# Designing a minibinder against an SMI1/KNR4 family protein

How can a small helical protein grip a surface where greasy side chains lie among acidic groups and exposed loop backbone? Covering nonpolar atoms is favorable, but polar atoms that lose their water need new partners. This is the problem posed by our target, an SMI1/KNR4 family protein from Comamonadaceae.

Target sequence: MHALVELVARWRNEGLDLAEPVSAAQVQAVFSKLGATATPDVLAMYAAIGGMHEMDRELWCLWPLELIERENVDSSPDGVLFADYMINCWCYRLKNNGDGTSAVWVDPPDGSSSVPVARTLAEFFELYKTDATQLLDPAASQ

Starting binder, 65 residues: GPFEPIYDVLAKFFSDEEADEIVEKFRRIVEAQIEAAGAYPGDAEEGLKKYDEFAAKKIEKRLRR

Predicted starting complex, target first:
């Protein structure tokens, strides 16, 4: 999660309104309500940053827990929505890999089925930092 | 143009300049994706319209309190 630490520092330097870090118990309580389990990497993400109260300059938003709960009213086999690009045009989901990590899938803006864009949350943030265009292309995870 | 539904939603919440910038960004991405995928079974304008109408609904949902 080195890419996330660098991104958080950048967002703070840009003056973005970031949510306070939250405890593992608070994160698990929200995920349990949604019929899911937050993996250790998801817990580490919210320990580093509680989400964003506004979009960054490129229109990316990592959701605070209250937005996650609001947007995921029912459990879904497609995973837990946790982020968006272009004001919901691309929405991102966490899916439990079963090994302590979560994969990231995207809901594309044409309403087609969710597809994988990152094998882990760490890869998602590395791509976001270095070449975020790979997170927009449904075929990018080939 | 073909992105009027998205612009109409954005203009309720953003300045005209901000709405124009967001629409231009969306247009570039979607047009590149349609071009890379080749021809739709119908015409390209119909494909763009589907993206535009679906995205406008998602944007409005996100911005509505």

All structures and binding effects described here are computed, and none is measured. The binder meets the target mainly through its second and third helices, and each round mutates the best design so far.

## The end of helix 2 and the face of helix 3

Round 1. What happens on changing glutamine 33 to isoleucine in helix 2?

Prediction: Predicted affinity increases. The glutamine hydrogen-bonds to the backbone of target Leu136, whereas isoleucine rests against target Asp137. Nonpolar contact may be worth more here than a hydrogen bond that competes with water. Ile33 is carried forward.

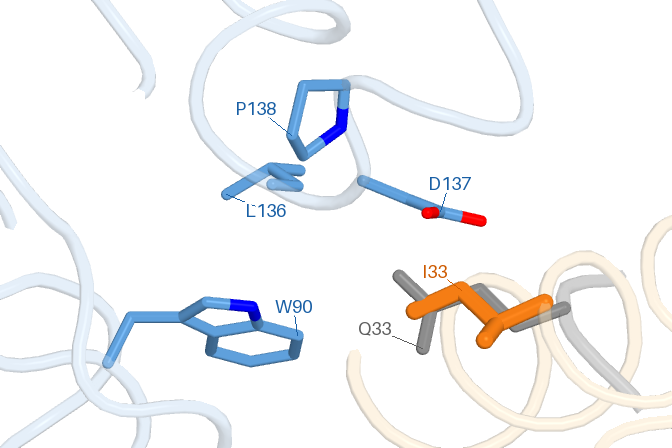
Glutamine 33 (gray) to isoleucine (orange), with target Trp90, Leu136, Asp137 and Pro138 in blue. These views use one predicted model apiece and draw its polar contacts as dashes; the text counts only contacts that most of the models share.

Round 2. What about alanine 39 to valine in a loop, with lysine 58 to arginine in helix 3?

Prediction: The pair is predicted to be harmful. Position 39 makes no lasting target contact either way. Arginine keeps the lysine's hold on target Asn88 and adds hydrogen bonds to the backbone of Cys89, Asp107 and Pro108. However, binder Arg65 now approaches target Arg70, and their repulsion may offset the gain.

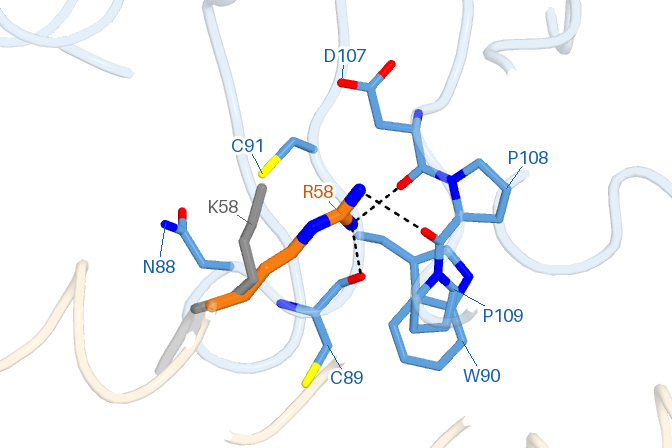
Lysine 58 to arginine, near target Asn88, Cys89, Asp107 and Pro108.

Round 3. How does the binder respond to changing tyrosine 51 to phenylalanine in helix 3?

Prediction: It is expected to be a weaker binder. Tyrosine touches target Pro109 and Asp110, but without its hydroxyl the ring reaches only Pro109. Among other shifts, binder Phe26 loses target Trp90 and Pro109, suggesting that the tyrosine also helps seat its neighbors.

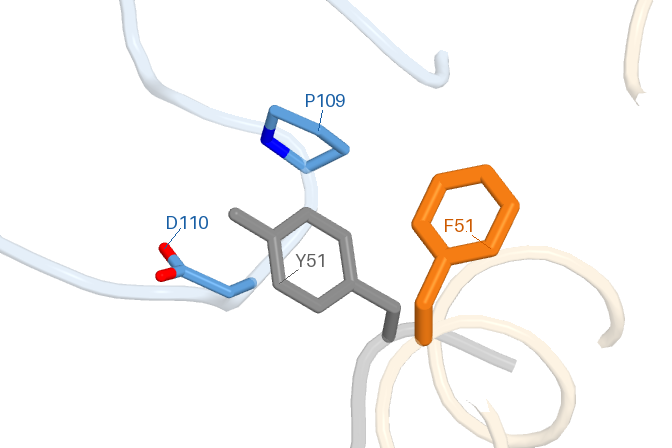
Tyrosine 51 to phenylalanine, beside target Pro109 and Asp110.

Round 4. What if tyrosine 51 to phenylalanine comes with lysine 61 to arginine, farther along helix 3?

Prediction: Predicted affinity decreases. Position 51 again loses target Asp110, and binder Phe26 loses the same partners. The salt bridge from position 61 to target Glu71 also disappears, so both mutations may contribute.

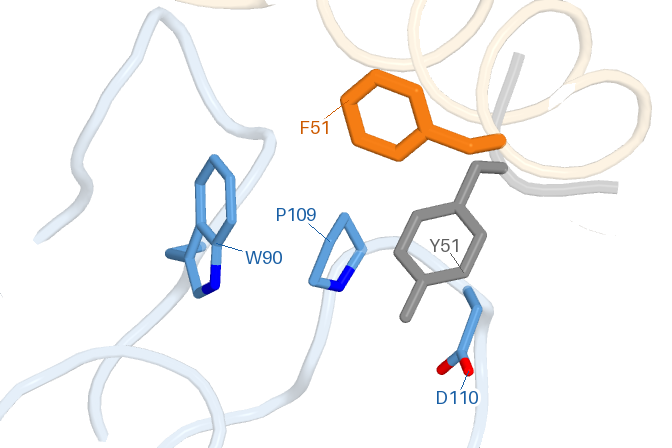
Tyrosine 51 to phenylalanine, with target Trp90, Pro109 and Asp110.

## Around target Ile87 and Glu58

Round 5. What follows from changing phenylalanine 14 to asparagine in a binder loop?

Prediction: The variant is a far poorer predicted binder. The ring leans on target Ile87, a contact that the small, polar asparagine does not maintain. Losing nonpolar bulk may also loosen the binder's own core.

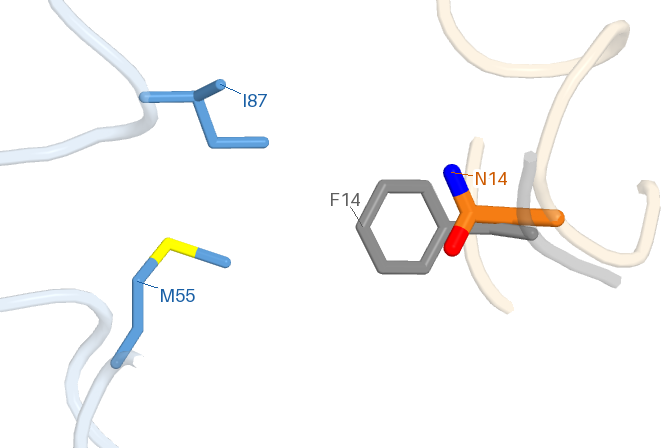
Phenylalanine 14 to asparagine, near target Met55 and Ile87.

Round 6. How does lysine 25 to valine fare in helix 2?

Prediction: Predicted affinity decreases sharply. Lysine does two jobs, pairing its charge with target Glu58 and lying against Met86. Valine keeps only the Met86 contact. The missing salt bridge is a likely cause, and valine's low preference for helices may add to the cost.

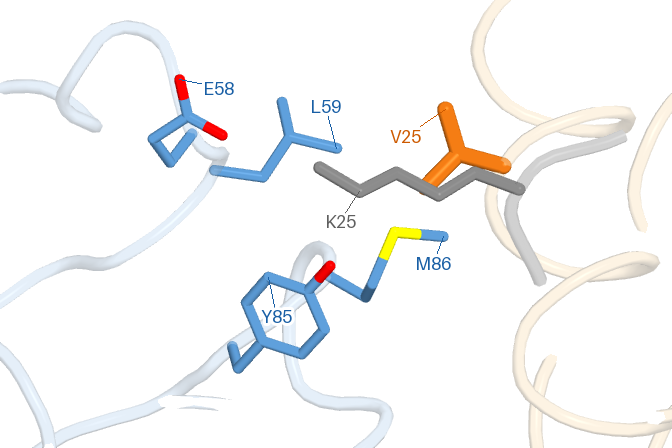
Lysine 25 to valine, with target Glu58, Leu59, Tyr85 and Met86.

## Helix 3 and the target loops

Round 7. What comes of phenylalanine 54 to valine together with lysine 61 to arginine?

Prediction: The pair is predicted to be harmless, with no clear gain, and is not kept. Valine retains target Pro109 and Asp110 but gives up Gly111, while arginine preserves the bridge to Glu71. Binder Lys58 gains hydrogen bonds to the backbone of target Cys89 and Pro108, perhaps compensating for the lost ring.

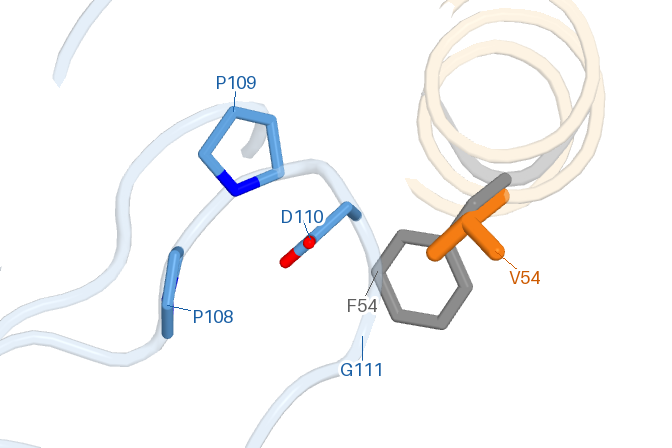
Phenylalanine 54 to valine, beside target Pro108, Pro109, Asp110 and Gly111.

Round 8. And tyrosine 51 to histidine, with lysine 61 to arginine?

Prediction: This is a poorer predicted binder. Histidine still touches target Pro109 and Asp110, and arginine still pairs with Glu71, so the contacts leave the decline unexplained.

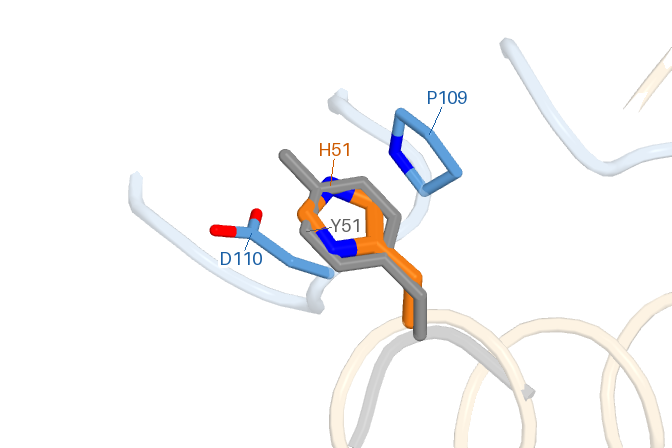
Tyrosine 51 to histidine, beside target Pro109 and Asp110.

Round 9. What is the effect of tyrosine 40 to asparagine in a loop, plus isoleucine 59 to asparagine in helix 3?

Prediction: The combination is predicted to be very harmful, and the complex can no longer be modelled reliably. Beforehand, binder Ile59 nestles against target Ile87 and Cys89, while binder Tyr40 has no regular partner on the target. An amide probably suits that nonpolar patch poorly, though losing Tyr40 could also disturb the fold.

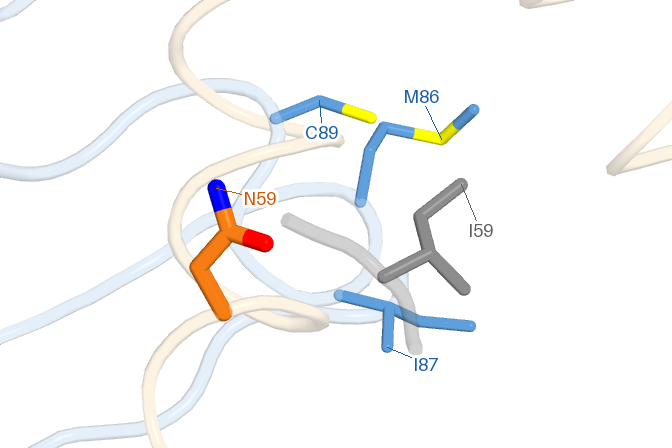
Isoleucine 59 to asparagine, overlaid on the earlier design's pose, with target Met86, Ile87 and Cys89.

Round 10. What about glutamate 24 to aspartate in helix 2, with phenylalanine 54 to valine?

Prediction: Predicted affinity is about unchanged, and neither mutation is adopted. Neither acid at position 24 engages the target. Valine again gives up target Gly111 as binder Lys58 gains its backbone hydrogen bonds, and binder Arg65 moves near target Arg70.

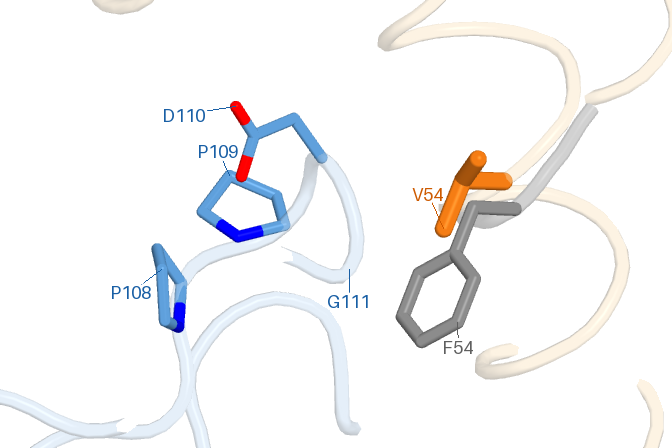
Phenylalanine 54 to valine, along the target loop from Pro108 to Gly111.

Round 11. What happens with phenylalanine 14 to leucine and phenylalanine 54 to valine?

Prediction: This is expected to be a stronger binder, and both mutations join Ile33 in the best design so far. Leu14 only grazes target Ile87, and binder Ile22 shifts from target Leu59 to Met86. Binder Val54 and Lys58 behave as in rounds 7 and 10. Those rounds brought no gain, which hints at a role for leucine, but neither mutation is tested alone. Since leucine is accepted where asparagine is not, nonpolar character at position 14 may matter more than direct contact.

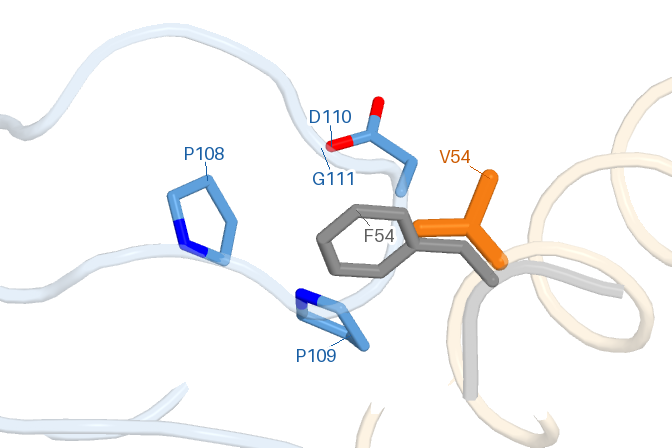
Phenylalanine 54 to valine, facing target Pro109, Asp110 and Gly111.

Round 12. On this background, what do tyrosine 51 to phenylalanine and lysine 61 to arginine do?

Prediction: Predicted affinity decreases greatly. The bridge to target Glu71 survives, but position 51 loses target Asp110, and binder Phe26 loses target Trp90 and Pro109. The resemblance to round 3 points toward the missing hydroxyl.

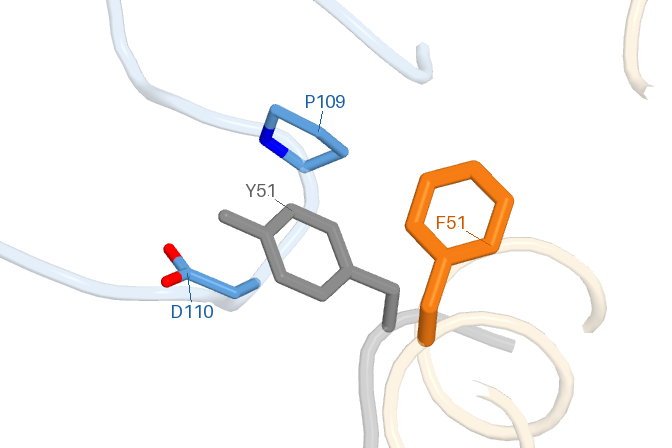
Tyrosine 51 to phenylalanine, next to target Pro109 and Asp110.

Round 13. What if tyrosine 51 to phenylalanine is paired with lysine 58 to arginine?

Prediction: A much weaker binder is expected. Arginine adds a hydrogen bond to the backbone of target Asp107, but position 51 again lets go of Asp110. Binder Phe26 and Ile29 also lose target Pro109 and Leu136, respectively, so the extra bond apparently cannot make up for looser packing.

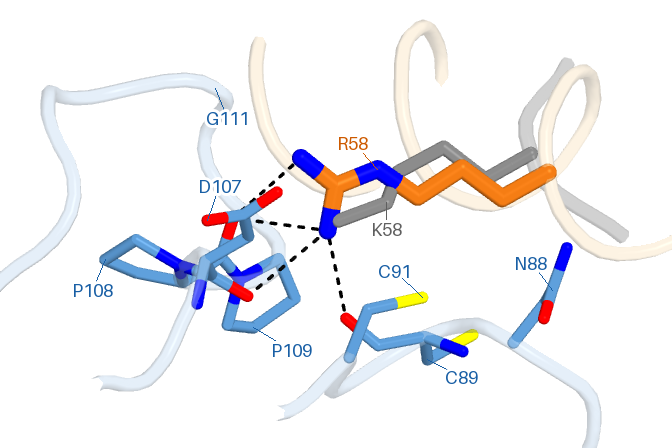
Lysine 58 to arginine, with target Asn88, Cys89, Asp107 and Pro108.

Round 14. How do alanine 39 to valine and lysine 58 to arginine fare now?

Prediction: They are predicted to be harmless, but are not kept. Position 39 still has no stable target partner, arginine adds the bond to target Asp107, and binder Val54 reaches target Gly111. The same pair was unfavorable in round 2, so its effect seems to depend on the surrounding sequence.

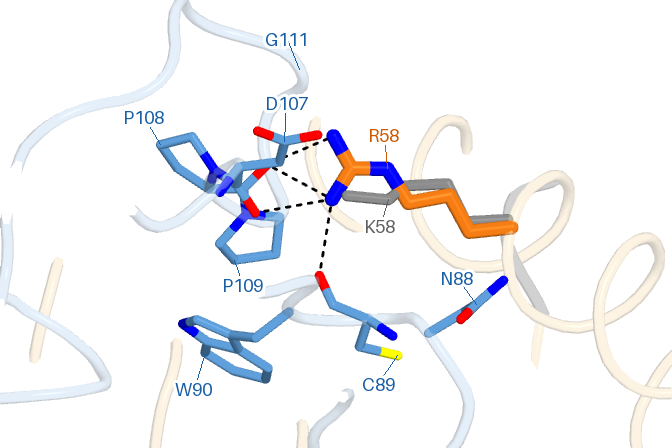
Lysine 58 to arginine, among target Asn88, Cys89, Asp107 and Gly111.

## Along target Asp84 to Trp90

Round 15. What results from isoleucine 29 to histidine in helix 2 and arginine 62 to lysine in helix 3?

Prediction: Predicted affinity decreases. Histidine keeps the contacts with target Tyr85, Trp90 and Leu136 and adds a hydrogen bond to Tyr85. Lysine preserves the salt bridge to target Asp84, while binder Ile22 loses target Met86. Burying a polar ring may be costly, but the two mutations cannot be separated.

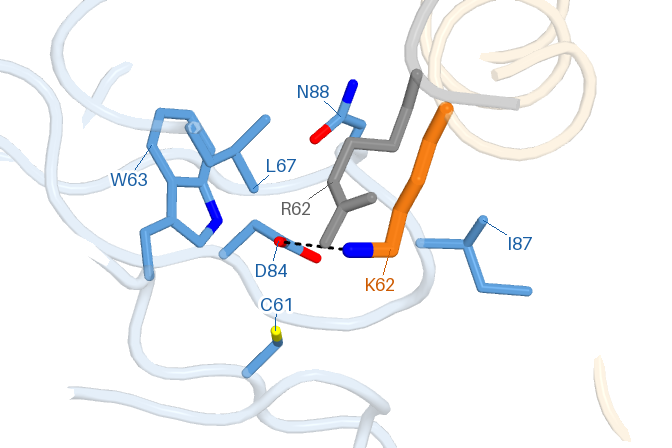
Arginine 62 to lysine, near target Asp84, Ile87 and Asn88.

Round 16. What about phenylalanine 26 to isoleucine in helix 2, with arginine 62 to asparagine?

Prediction: This is a far poorer predicted binder, with no trustworthy bound arrangement. Binder Phe26 originally spans target Met86, Cys89, Trp90 and Pro109, and binder Arg62 pairs with target Asp84. Isoleucine is smaller and asparagine is uncharged, so either replacement could be responsible.

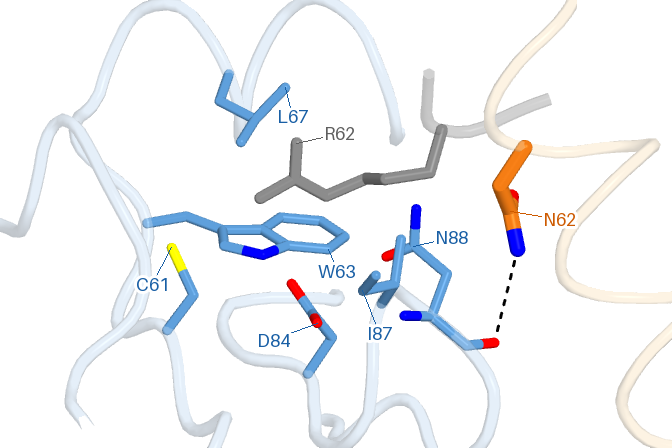
Arginine 62 to asparagine, with target Trp63, Asp84, Ile87 and Asn88.

Round 17. What does lysine 58 to arginine do alone?

Prediction: Predicted affinity holds about level, and lysine stays. Lysine already bonds to target Asn88, Cys89 and Pro108, and arginine's added bond to Asp107 brings no evident benefit. This implicates the mutation at position 51 in the loss seen in round 13.

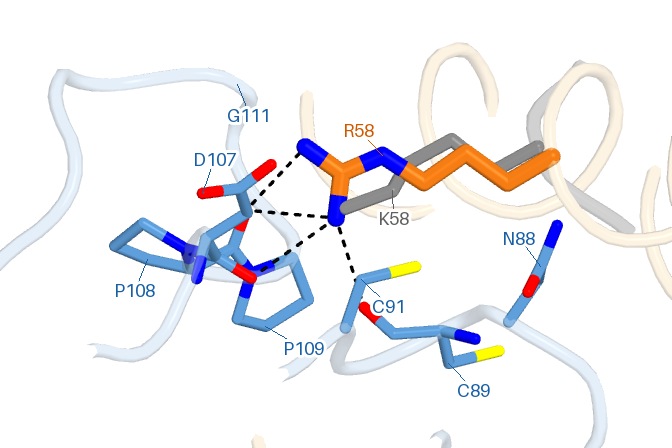
Lysine 58 to arginine, beside target Asn88, Cys89, Asp107 and Pro108.

## The whole interface

The best design overall comes from round 11 and is a far better predicted binder than the start, with a confidently modelled interface. It carries glutamine 33 to isoleucine, phenylalanine 14 to leucine and phenylalanine 54 to valine.

Final sequence: GPFEPIYDVLAKFLSDEEADEIVEKFRRIVEAIIEAAGAYPGDAEEGLKKYDEVAAKKIEKRLRR

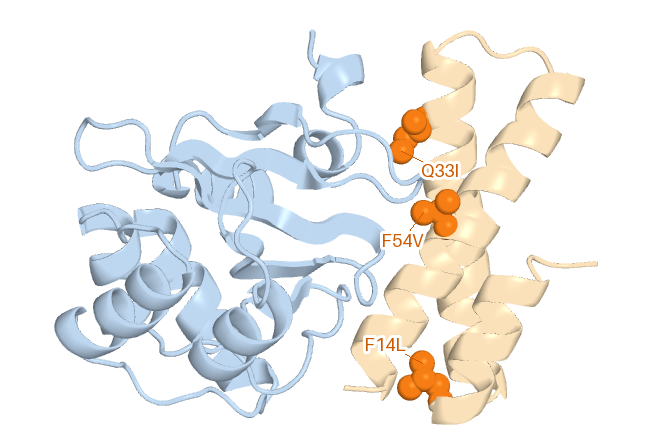
The final complex, with the target pale blue, the binder pale orange and the mutated side chains as orange spheres.

The predictions favor a nonpolar center, with binder Ile22, Phe26, Ile29, Ile59 and Leu63 covering the target's stretch from Tyr85 to Trp90, and binder Ile33 extending the contact to target Asp137. Around it they retain positive charges, with binder Lys25, Lys61 and Arg62 facing target Glu58, Glu71 and Asp84, respectively. Near the target's Pro109 loop, they favor tyrosine at binder position 51, accept valine at 54, and allow lysine or arginine at 58 to bond with exposed backbone. Binder position 14 appears to need a nonpolar side chain.

The same predictions argue against replacing binder Tyr51 or removing the charge at 25. Less certainly, because the mutations came in pairs, they discourage polar residues at 29 and 59, a smaller side chain at 26, and loss of the charge at 62.